# Shaping a nanobody against a Streptomyces EthD domain-containing protein

The binder covers a surface of helices, strands and loops on an EthD domain-containing protein from Streptomyces. Aromatic side chains lie there among charged and polar ones.

The target sequence: MSEGDLVGESLYVRFQGTRRSPRGHFPGIFALANGLAREGRLSAEQYRFWRAGNDWYDAHYTNPSHVDPTVYDRDLNPGAVAWFKTSAVRLIERVDGYLELLAAHDVDCERVESTDPGKIIYEDDEQVVVVPWQSDSPRGMVRQPNGPEETPPA

The starting nanobody: QVQLQESGGGLVQAGGSLRLSCAASGSNIGILKMGWYRQAPGKQRELVAHSNSSGNTKYADSVKGRFTISRDNAKNTVYLQMNSLKPEDTAVYYCNANLAFGIDPGDGYWGQGTQVTVSS

Here is the predicted structure of the unmutated complex.
Amino acid sequence: MSEGDLVGESLYVRFQGTRRSPRGHFPGIFALANGLAREGRLSAEQYRFWRAGNDWYDAHYTNPSHVDPTVYDRDLNPGAVAWFKTSAVRLIERVDGYLELLAAHDVDCERVESTDPGKIIYEDDEQVVVVPWQSDSPRGMVRQPNGPEETPPA
Amino acid sequence: QVQLQESGGGLVQAGGSLRLSCAASGSNIGILKMGWYRQAPGKQRELVAHSNSSGNTKYADSVKGRFTISRDNAKNTVYLQMNSLKPEDTAVYYCNANLAFGIDPGDGYWGQGTQVTVSS
């Protein structure tokens, strides 16, 4: 069996901020957007978007904590974070509105891709939760700018 | 950080009622998804009731029609009204709050739990 694999490797994607939290990791896009709401910084239109978007995700994905309540336990699974599988196209596509929301408030958020984001502690058809590898051993991580390439004005 | 404090547990006879409270600090519950879980001795923790901040609720089948989750935003508190209690409802009840969909590492907070014991 070749180490190059018999089938293509899974690719995972996470949208996260560019500044580490006090807990030492980069907060995800939903935590960043929820933070703006908590701070009262959303306009009425932005609040309606944020509320409707969160409700949609609640209805359309499995919350890992509802399956395994220990998945985000800070003692058992320190630094655990979730990544989408790239096959979860509908979940990934709806992130664009959140990226626009964050950009309107000058909050940096990057799309990061990895084939090996950490030790998988939960998995379903659409996502994994991982305990990240130590920073001096990461594999397959690629940071990409969000959105399309810059284009000249028409 | 979000901190959660449960109260209202105790000993009650079958058929009785209790109201559990979960007081939150460190965040407005209006932006939180709130839930109640329970764990009986020797069993895994299980979802009892969940409420998103829009007021949509979900209940375990075993408690539908008997238990009601509700919020008081002015007191920053979520409640579990438990009616028609049965001995099989005996457990430690935990309050849970989430800031995100479980896709972000900072989104889950738990209280210390409150014991509910239902005697026959």

All structures and binding effects here are computed predictions, and experiments might show otherwise. Residues are numbered sequentially along each chain, without an antibody numbering scheme. Every change is to the binder, whose three binding loops are CDR1, CDR2 and CDR3. Each step starts from the best design so far and is compared with it.

## Step 1: Gly30Gln and Phe101Asn

Gly30 in CDR1 grazes target Arg51, while Phe101 in CDR3 rests against target Phe30, Asn54, Tyr57, Asp58 and Tyr61. The changes likely make the binder neither tighter nor looser, and are dropped. Gln30 makes a backbone hydrogen bond to target Arg51, perhaps offsetting the reduced packing of Asn101, which keeps only target Phe30 and Tyr57.

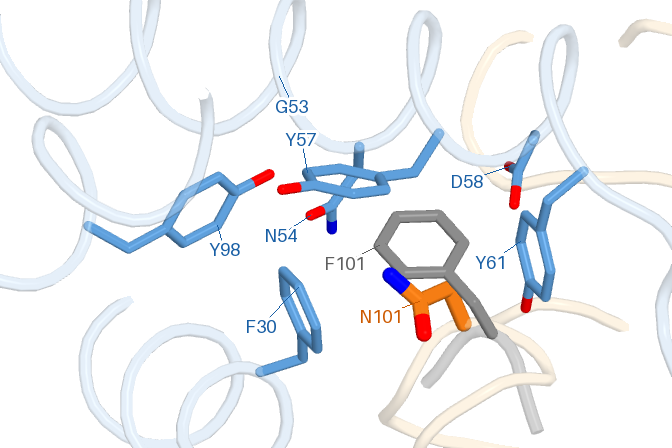
Phe101Asn, with the old side chain gray, the new one orange, and target residues including Phe30 and Tyr57 blue. These views use one predicted model apiece and draw its polar contacts as dashes; the text follows the consensus of the predictions, so the two can differ.

## Step 2: Phe101Leu and Asp104Gln

Phe101 sits on the target's aromatic patch. Asp104, also in CDR3, forms a salt bridge with target Arg14 and a hydrogen bond to the backbone of target Gly28. In the prediction, the pair renders the binder less sticky and is discarded. No reliable pose emerges, but neutral glutamine cannot keep a salt bridge.

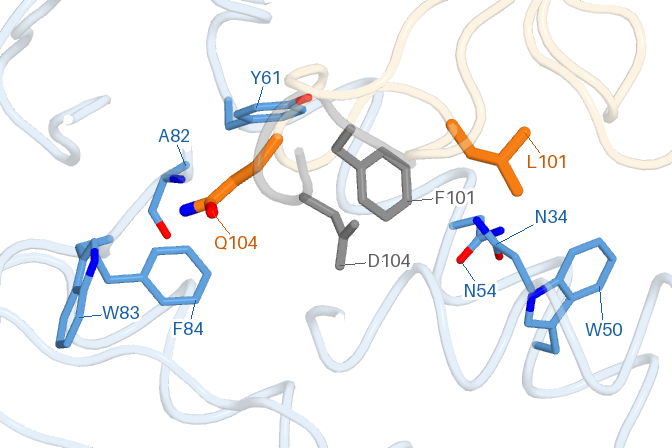
Phe101Leu and Asp104Gln with target Asn54, Tyr61 and Phe84.

## Step 3: Ile31Pro and Tyr109Phe

Ile31 in CDR1 leans on target Arg38 and Trp50, and Tyr109 in CDR3 brushes target Arg23. This variant is a weaker predicted binder and is set aside. Its placement is uncertain, though proline's rigid backbone may distort CDR1.

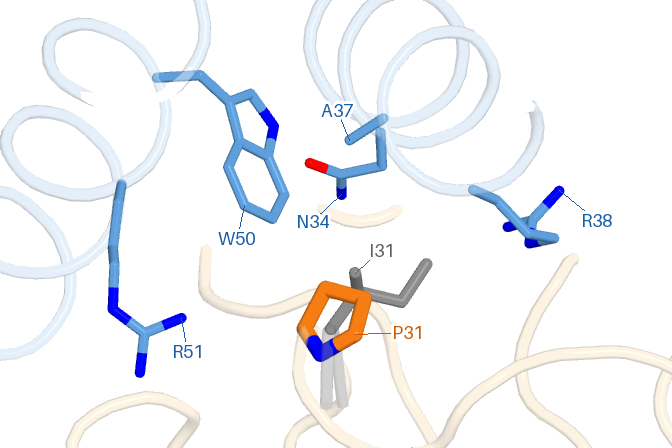
Ile31Pro with target Arg38 and Trp50.

## Step 4: Asn52Tyr and Ser54Tyr

In CDR2, Asn52 lightly contacts target Asp55 and Asp58, and Ser54 hydrogen-bonds to that same Asp55. The changes likely loosen binding and are dropped. The complex cannot be modelled with confidence; two bulky rings may fit poorly against this acidic helix.

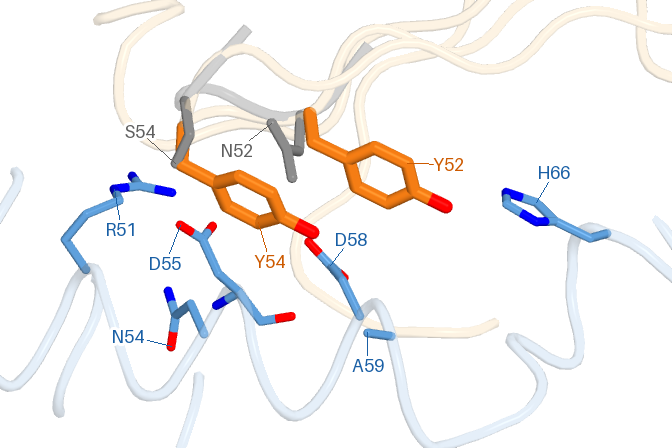
Asn52Tyr and Ser54Tyr with target Asp55 and Asp58.

## Step 5: Lys33Arg, Phe101Met and Gly102His

Lys33 in CDR1 forms a salt bridge with target Asp58. Phe101 covers the aromatic patch, and Gly102 makes backbone hydrogen bonds to target Tyr61 and Tyr72. As modelled, the binder is no more or less sticky, so nothing is kept. Arg33 preserves the bridge, Met101 loses target Tyr61, and His102 lies along target Tyr61 through Pro64. Gains and losses may cancel.

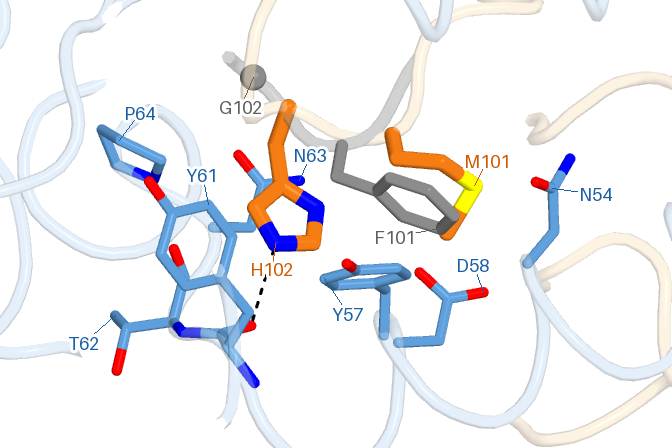
Phe101Met and Gly102His with target Tyr57, Tyr61 and Pro64.

## Step 6: Asn52Arg and Ser53Ala

Asn52 skims target Asp55 and Asp58, while its neighbour Ser53 hydrogen-bonds to target Arg51. The variant is expected to bind more weakly and is discarded. There is no dependable pose to inspect, but alanine lacks serine's hydroxyl, and arginine may be too long despite its complementary charge.

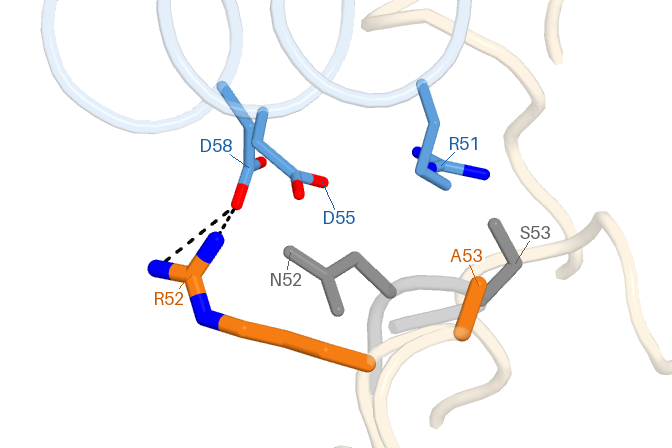
Asn52Arg and Ser53Ala with target Arg51, Asp55 and Asp58.

## Step 7: Phe101Asn, Gly102Phe and Asp104Tyr

The original residues supply, respectively, aromatic packing, backbone hydrogen bonds and the bridge to target Arg14. Replacing them likely gives a looser binder, so they stay. The new contacts are uncertain, and the lost negative charge is a plausible cause.

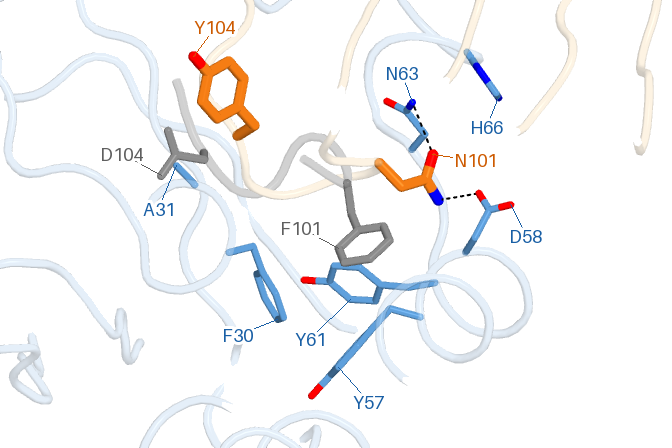
Phe101Asn and Asp104Tyr with target Phe30, Tyr57 and Tyr61.

## Step 8: Ser54Asp, Leu99Tyr and Tyr109Phe

Ser54 bonds to target Asp55, Leu99 in CDR3 makes a backbone hydrogen bond to target Asn34, and Tyr109 grazes target Arg23. The changes leave computed stickiness about the same and are not retained. Tyr99 rests on target Asn34 and hydrogen-bonds to target Arg38, possibly compensating for Asp54 and Phe109, which make no lasting contact.

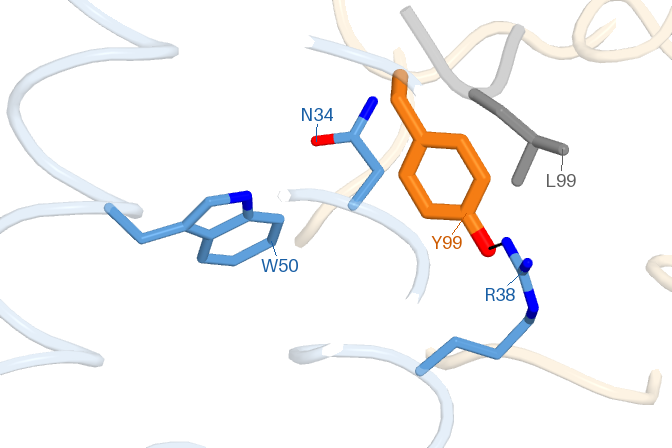
Leu99Tyr with target Asn34, Arg38 and Trp50.

## Step 9: Phe101Ile and Ile103Thr

Phe101 lies on the aromatic patch, and Ile103 nestles against target Phe30, Tyr61, Ala82 and Phe84. This variant is a stronger predicted binder and becomes the best design so far.

Ile101 keeps the old packing partners except target Asp58. Thr103 gives up target Phe84 but gains a backbone hydrogen bond to target Arg14 and a backbone-to-backbone bond with target Ala82. The smaller side chains may let CDR3 settle against the target's strands, though neither change can be credited alone.

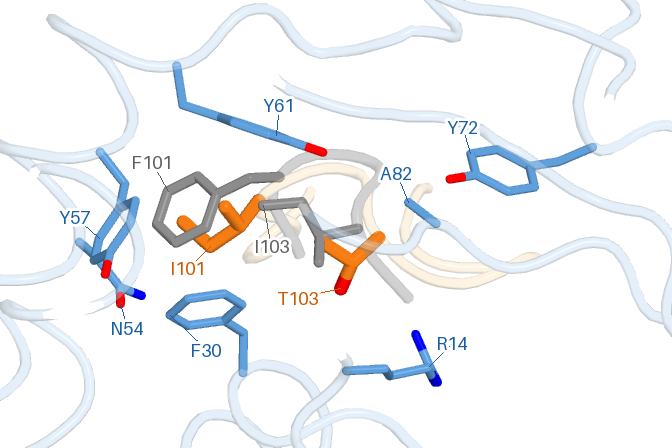
Phe101Ile and Ile103Thr with target Arg14, Phe30 and Ala82.

## Step 10: Asp104Glu and Pro105Met

Asp104 holds target Arg14 and Gly28, while Pro105 sits against target His25 and Tyr72. The changes likely make the binder far looser and are dropped. No trustworthy pose results. Glutamate keeps the charge, so its extra length or the loss of proline's rigidity may be responsible.

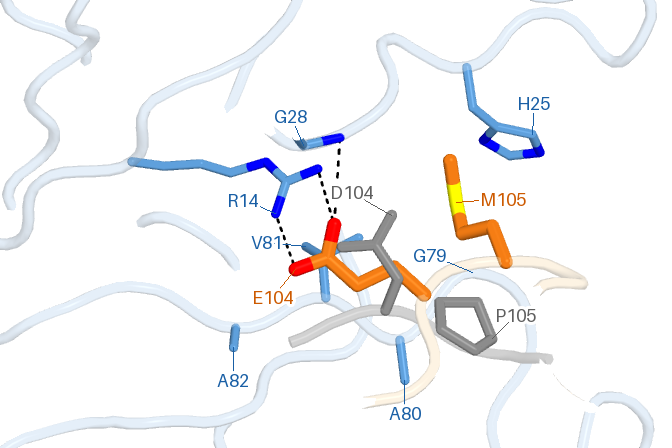
Asp104Glu and Pro105Met with target Arg14, His25 and Gly28.

## Step 11: Thr103Leu and Tyr109Asp

Thr103 makes backbone bonds to target Arg14 and Ala82, whereas Tyr109 now has no stable partner. In the model, the pair renders the binder far less sticky and is discarded. The pose is unresolved; leucine may crowd the approach to the strands, or the added charge may disturb CDR3.

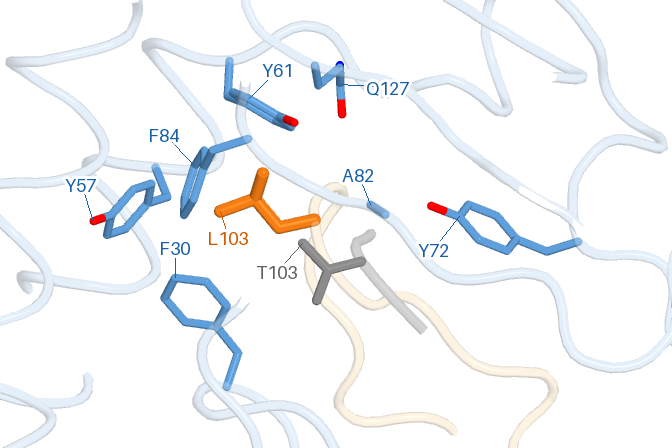
Thr103Leu with target Phe30, Ala82 and Phe84.

## Step 12: Ile31Leu, Ser53Asn and Tyr109Thr

Ile31 leans on target Arg38, Ser53 hydrogen-bonds to target Arg51, and Tyr109 lacks a lasting contact. The variant is predicted to bind more strongly, and all three changes carry forward.

Leu31 only brushes target Tyr47 and Arg51, Asn53 rests against that arginine, and Thr109 remains free of the target. These contacts do not explain the gain. Elsewhere, binder Ile101 acquires a backbone hydrogen bond to target Asn63, suggesting an indirect effect.

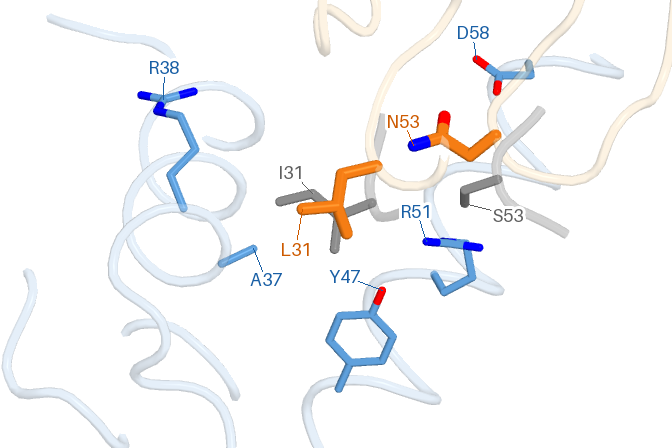
Ile31Leu and Ser53Asn with target Arg38, Tyr47 and Arg51.

## Step 13: Lys33Asn, Leu99Met and Asp104Gly

Lys33 and Asp104 pair with target Asp58 and Arg14, respectively, and Leu99 lies against target Asn34, Arg38 and Trp50. The changes likely loosen binding greatly and are dropped. The binder cannot be placed reliably, but removing both salt bridges is a reasonable explanation.

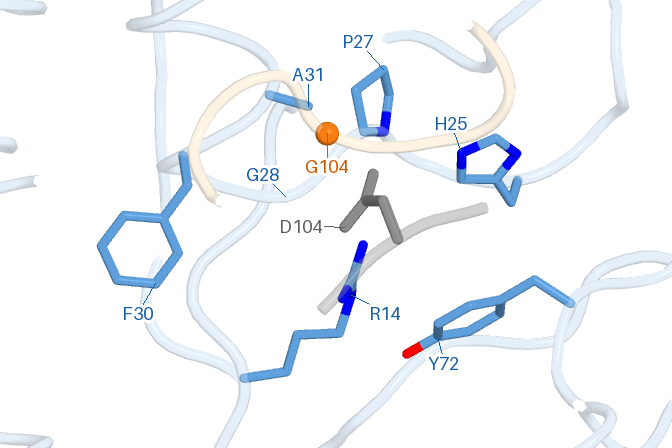
Asp104Gly with target Arg14, His25 and Gly28.

## Step 14: Gly30Asp and Gly102Leu

Both glycines make backbone hydrogen bonds, Gly30 to target Arg51 and Gly102 to target Tyr61 and Tyr72. As computed, the changes render the binder stickier, and both are kept.

Leu102 retains the bond to target Tyr61 and presses against target Phe30, Tyr57 and Tyr61. Asp30 has no persistent contact, and binder Leu99 trades target Asn34 and Arg38 for Ser65. Burying leucine against aromatic rings probably helps, although its effect is not isolated.

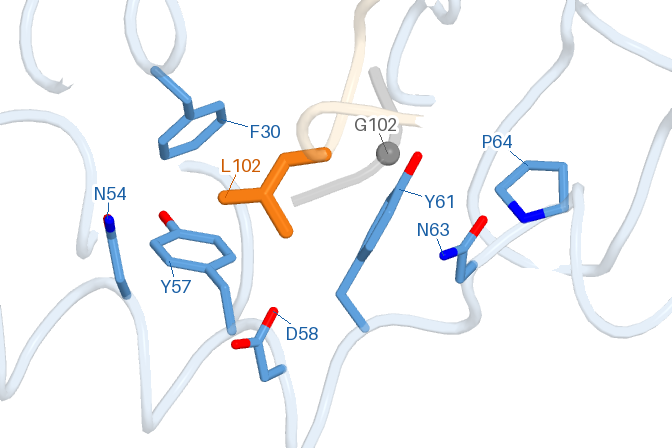
Gly102Leu with target Phe30, Tyr57 and Tyr61.

## Step 15: Leu32Tyr, Asn53Ala and Asp104Gly

Leu32 in CDR1 has no regular partner, and Asn53 grazes target Arg51. Asp104 bridges to target Arg14 and hydrogen-bonds to target His25 and Gly28. This variant is a far weaker predicted binder and is set aside. The pose shifts, with Tyr32, Ala53 and Gly104 merely skimming target Arg38, Arg51 and Tyr72, respectively. Losing the aspartate's polar network probably unseats CDR3.

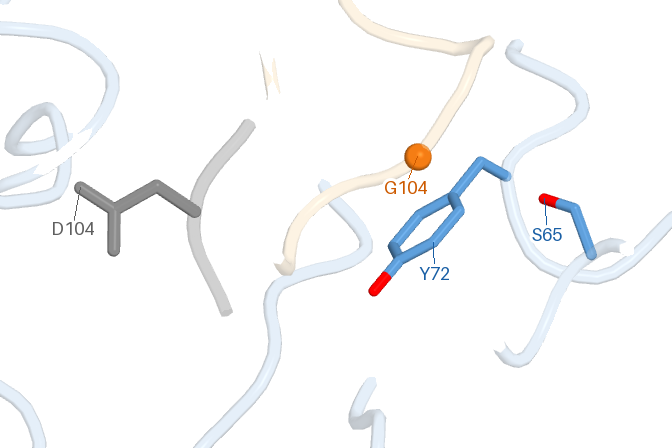
Asp104Gly with target Ser65 and Tyr72.

## Step 16: Lys33Asn, Leu99Gln and Leu102Val

Lys33 pairs with target Asp58, Leu99 rests on target Ser65 and Pro69, and Leu102 covers the aromatic patch. The changes likely make the binder much looser and are dropped. Asn33 only brushes target Asp58, and Gln99 grazes target Asn34 and Arg38. Val102 makes backbone bonds but now packs against target Tyr72. The lost bridge and lost packing may both contribute.

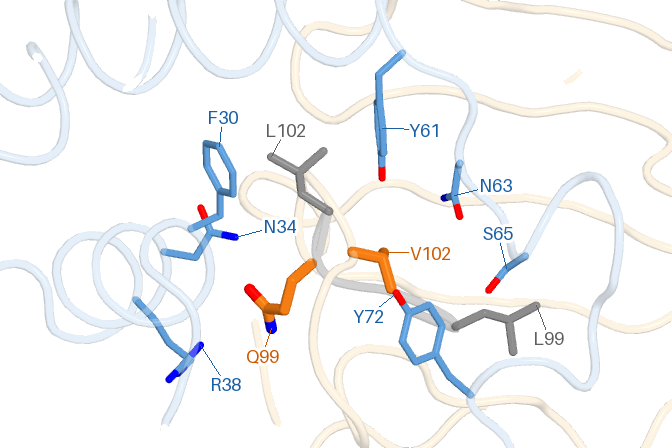
Leu99Gln and Leu102Val with target Asn34, Tyr61 and Tyr72.

## The resulting design

The best design overall comes from step 14 and is predicted to bind far better than the start. It carries Gly30Asp, Ile31Leu, Ser53Asn, Phe101Ile, Gly102Leu, Ile103Thr and Tyr109Thr, and its interface is modelled with confidence.

Its sequence: QVQLQESGGGLVQAGGSLRLSCAASGSNIDLLKMGWYRQAPGKQRELVAHSNNSGNTKYADSVKGRFTISRDNAKNTVYLQMNSLKPEDTAVYYCNANLAILTDPGDGTWGQGTQVTVSS

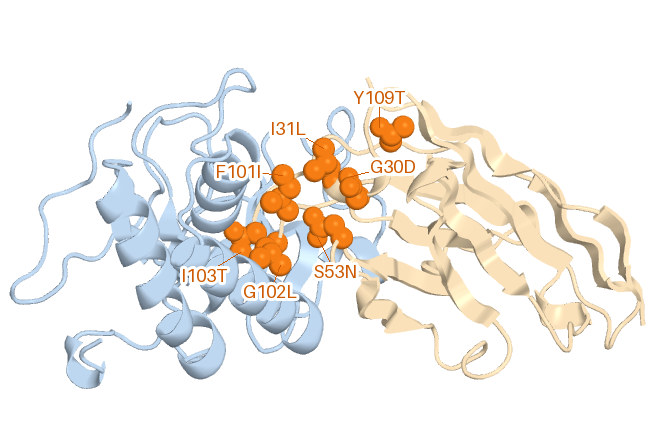
The whole final complex, with the target pale blue, the binder pale orange and side chains that differ from the start as orange spheres.

## What this target wants from a binder

The predictions favor an interface carried mainly by CDR3. They favor aliphatic side chains at binder positions 101 and 102, with Leu102 against target Phe30, Tyr57 and Tyr61. At 103 they favor a compact threonine whose backbone pairs with target Ala82, and at 104 a short, acidic aspartate that meets target Arg14, His25 and Gly28. Binder Pro105 adds packing, and binder Asp107 pairs with target Arg74.

Around this core, the predictions favor a positive side chain at binder position 33 facing target Asp58, and small polar residues at 52 and 54 along the acidic helix. Framework residues Tyr37, Leu47 and Trp110 cover the target's His66 and Pro69. Binder positions 30 and 109 appear more tolerant.

Replacing Asp104 is the clearest thing to avoid, since every variant that does so has weaker predicted binding, even with glutamate. The predictions also disfavor variants with a neutral residue at 33, a bulky one at 52, proline at 31 or leucine at 103. Each of these changes comes with others, so blame for any single one remains an inference.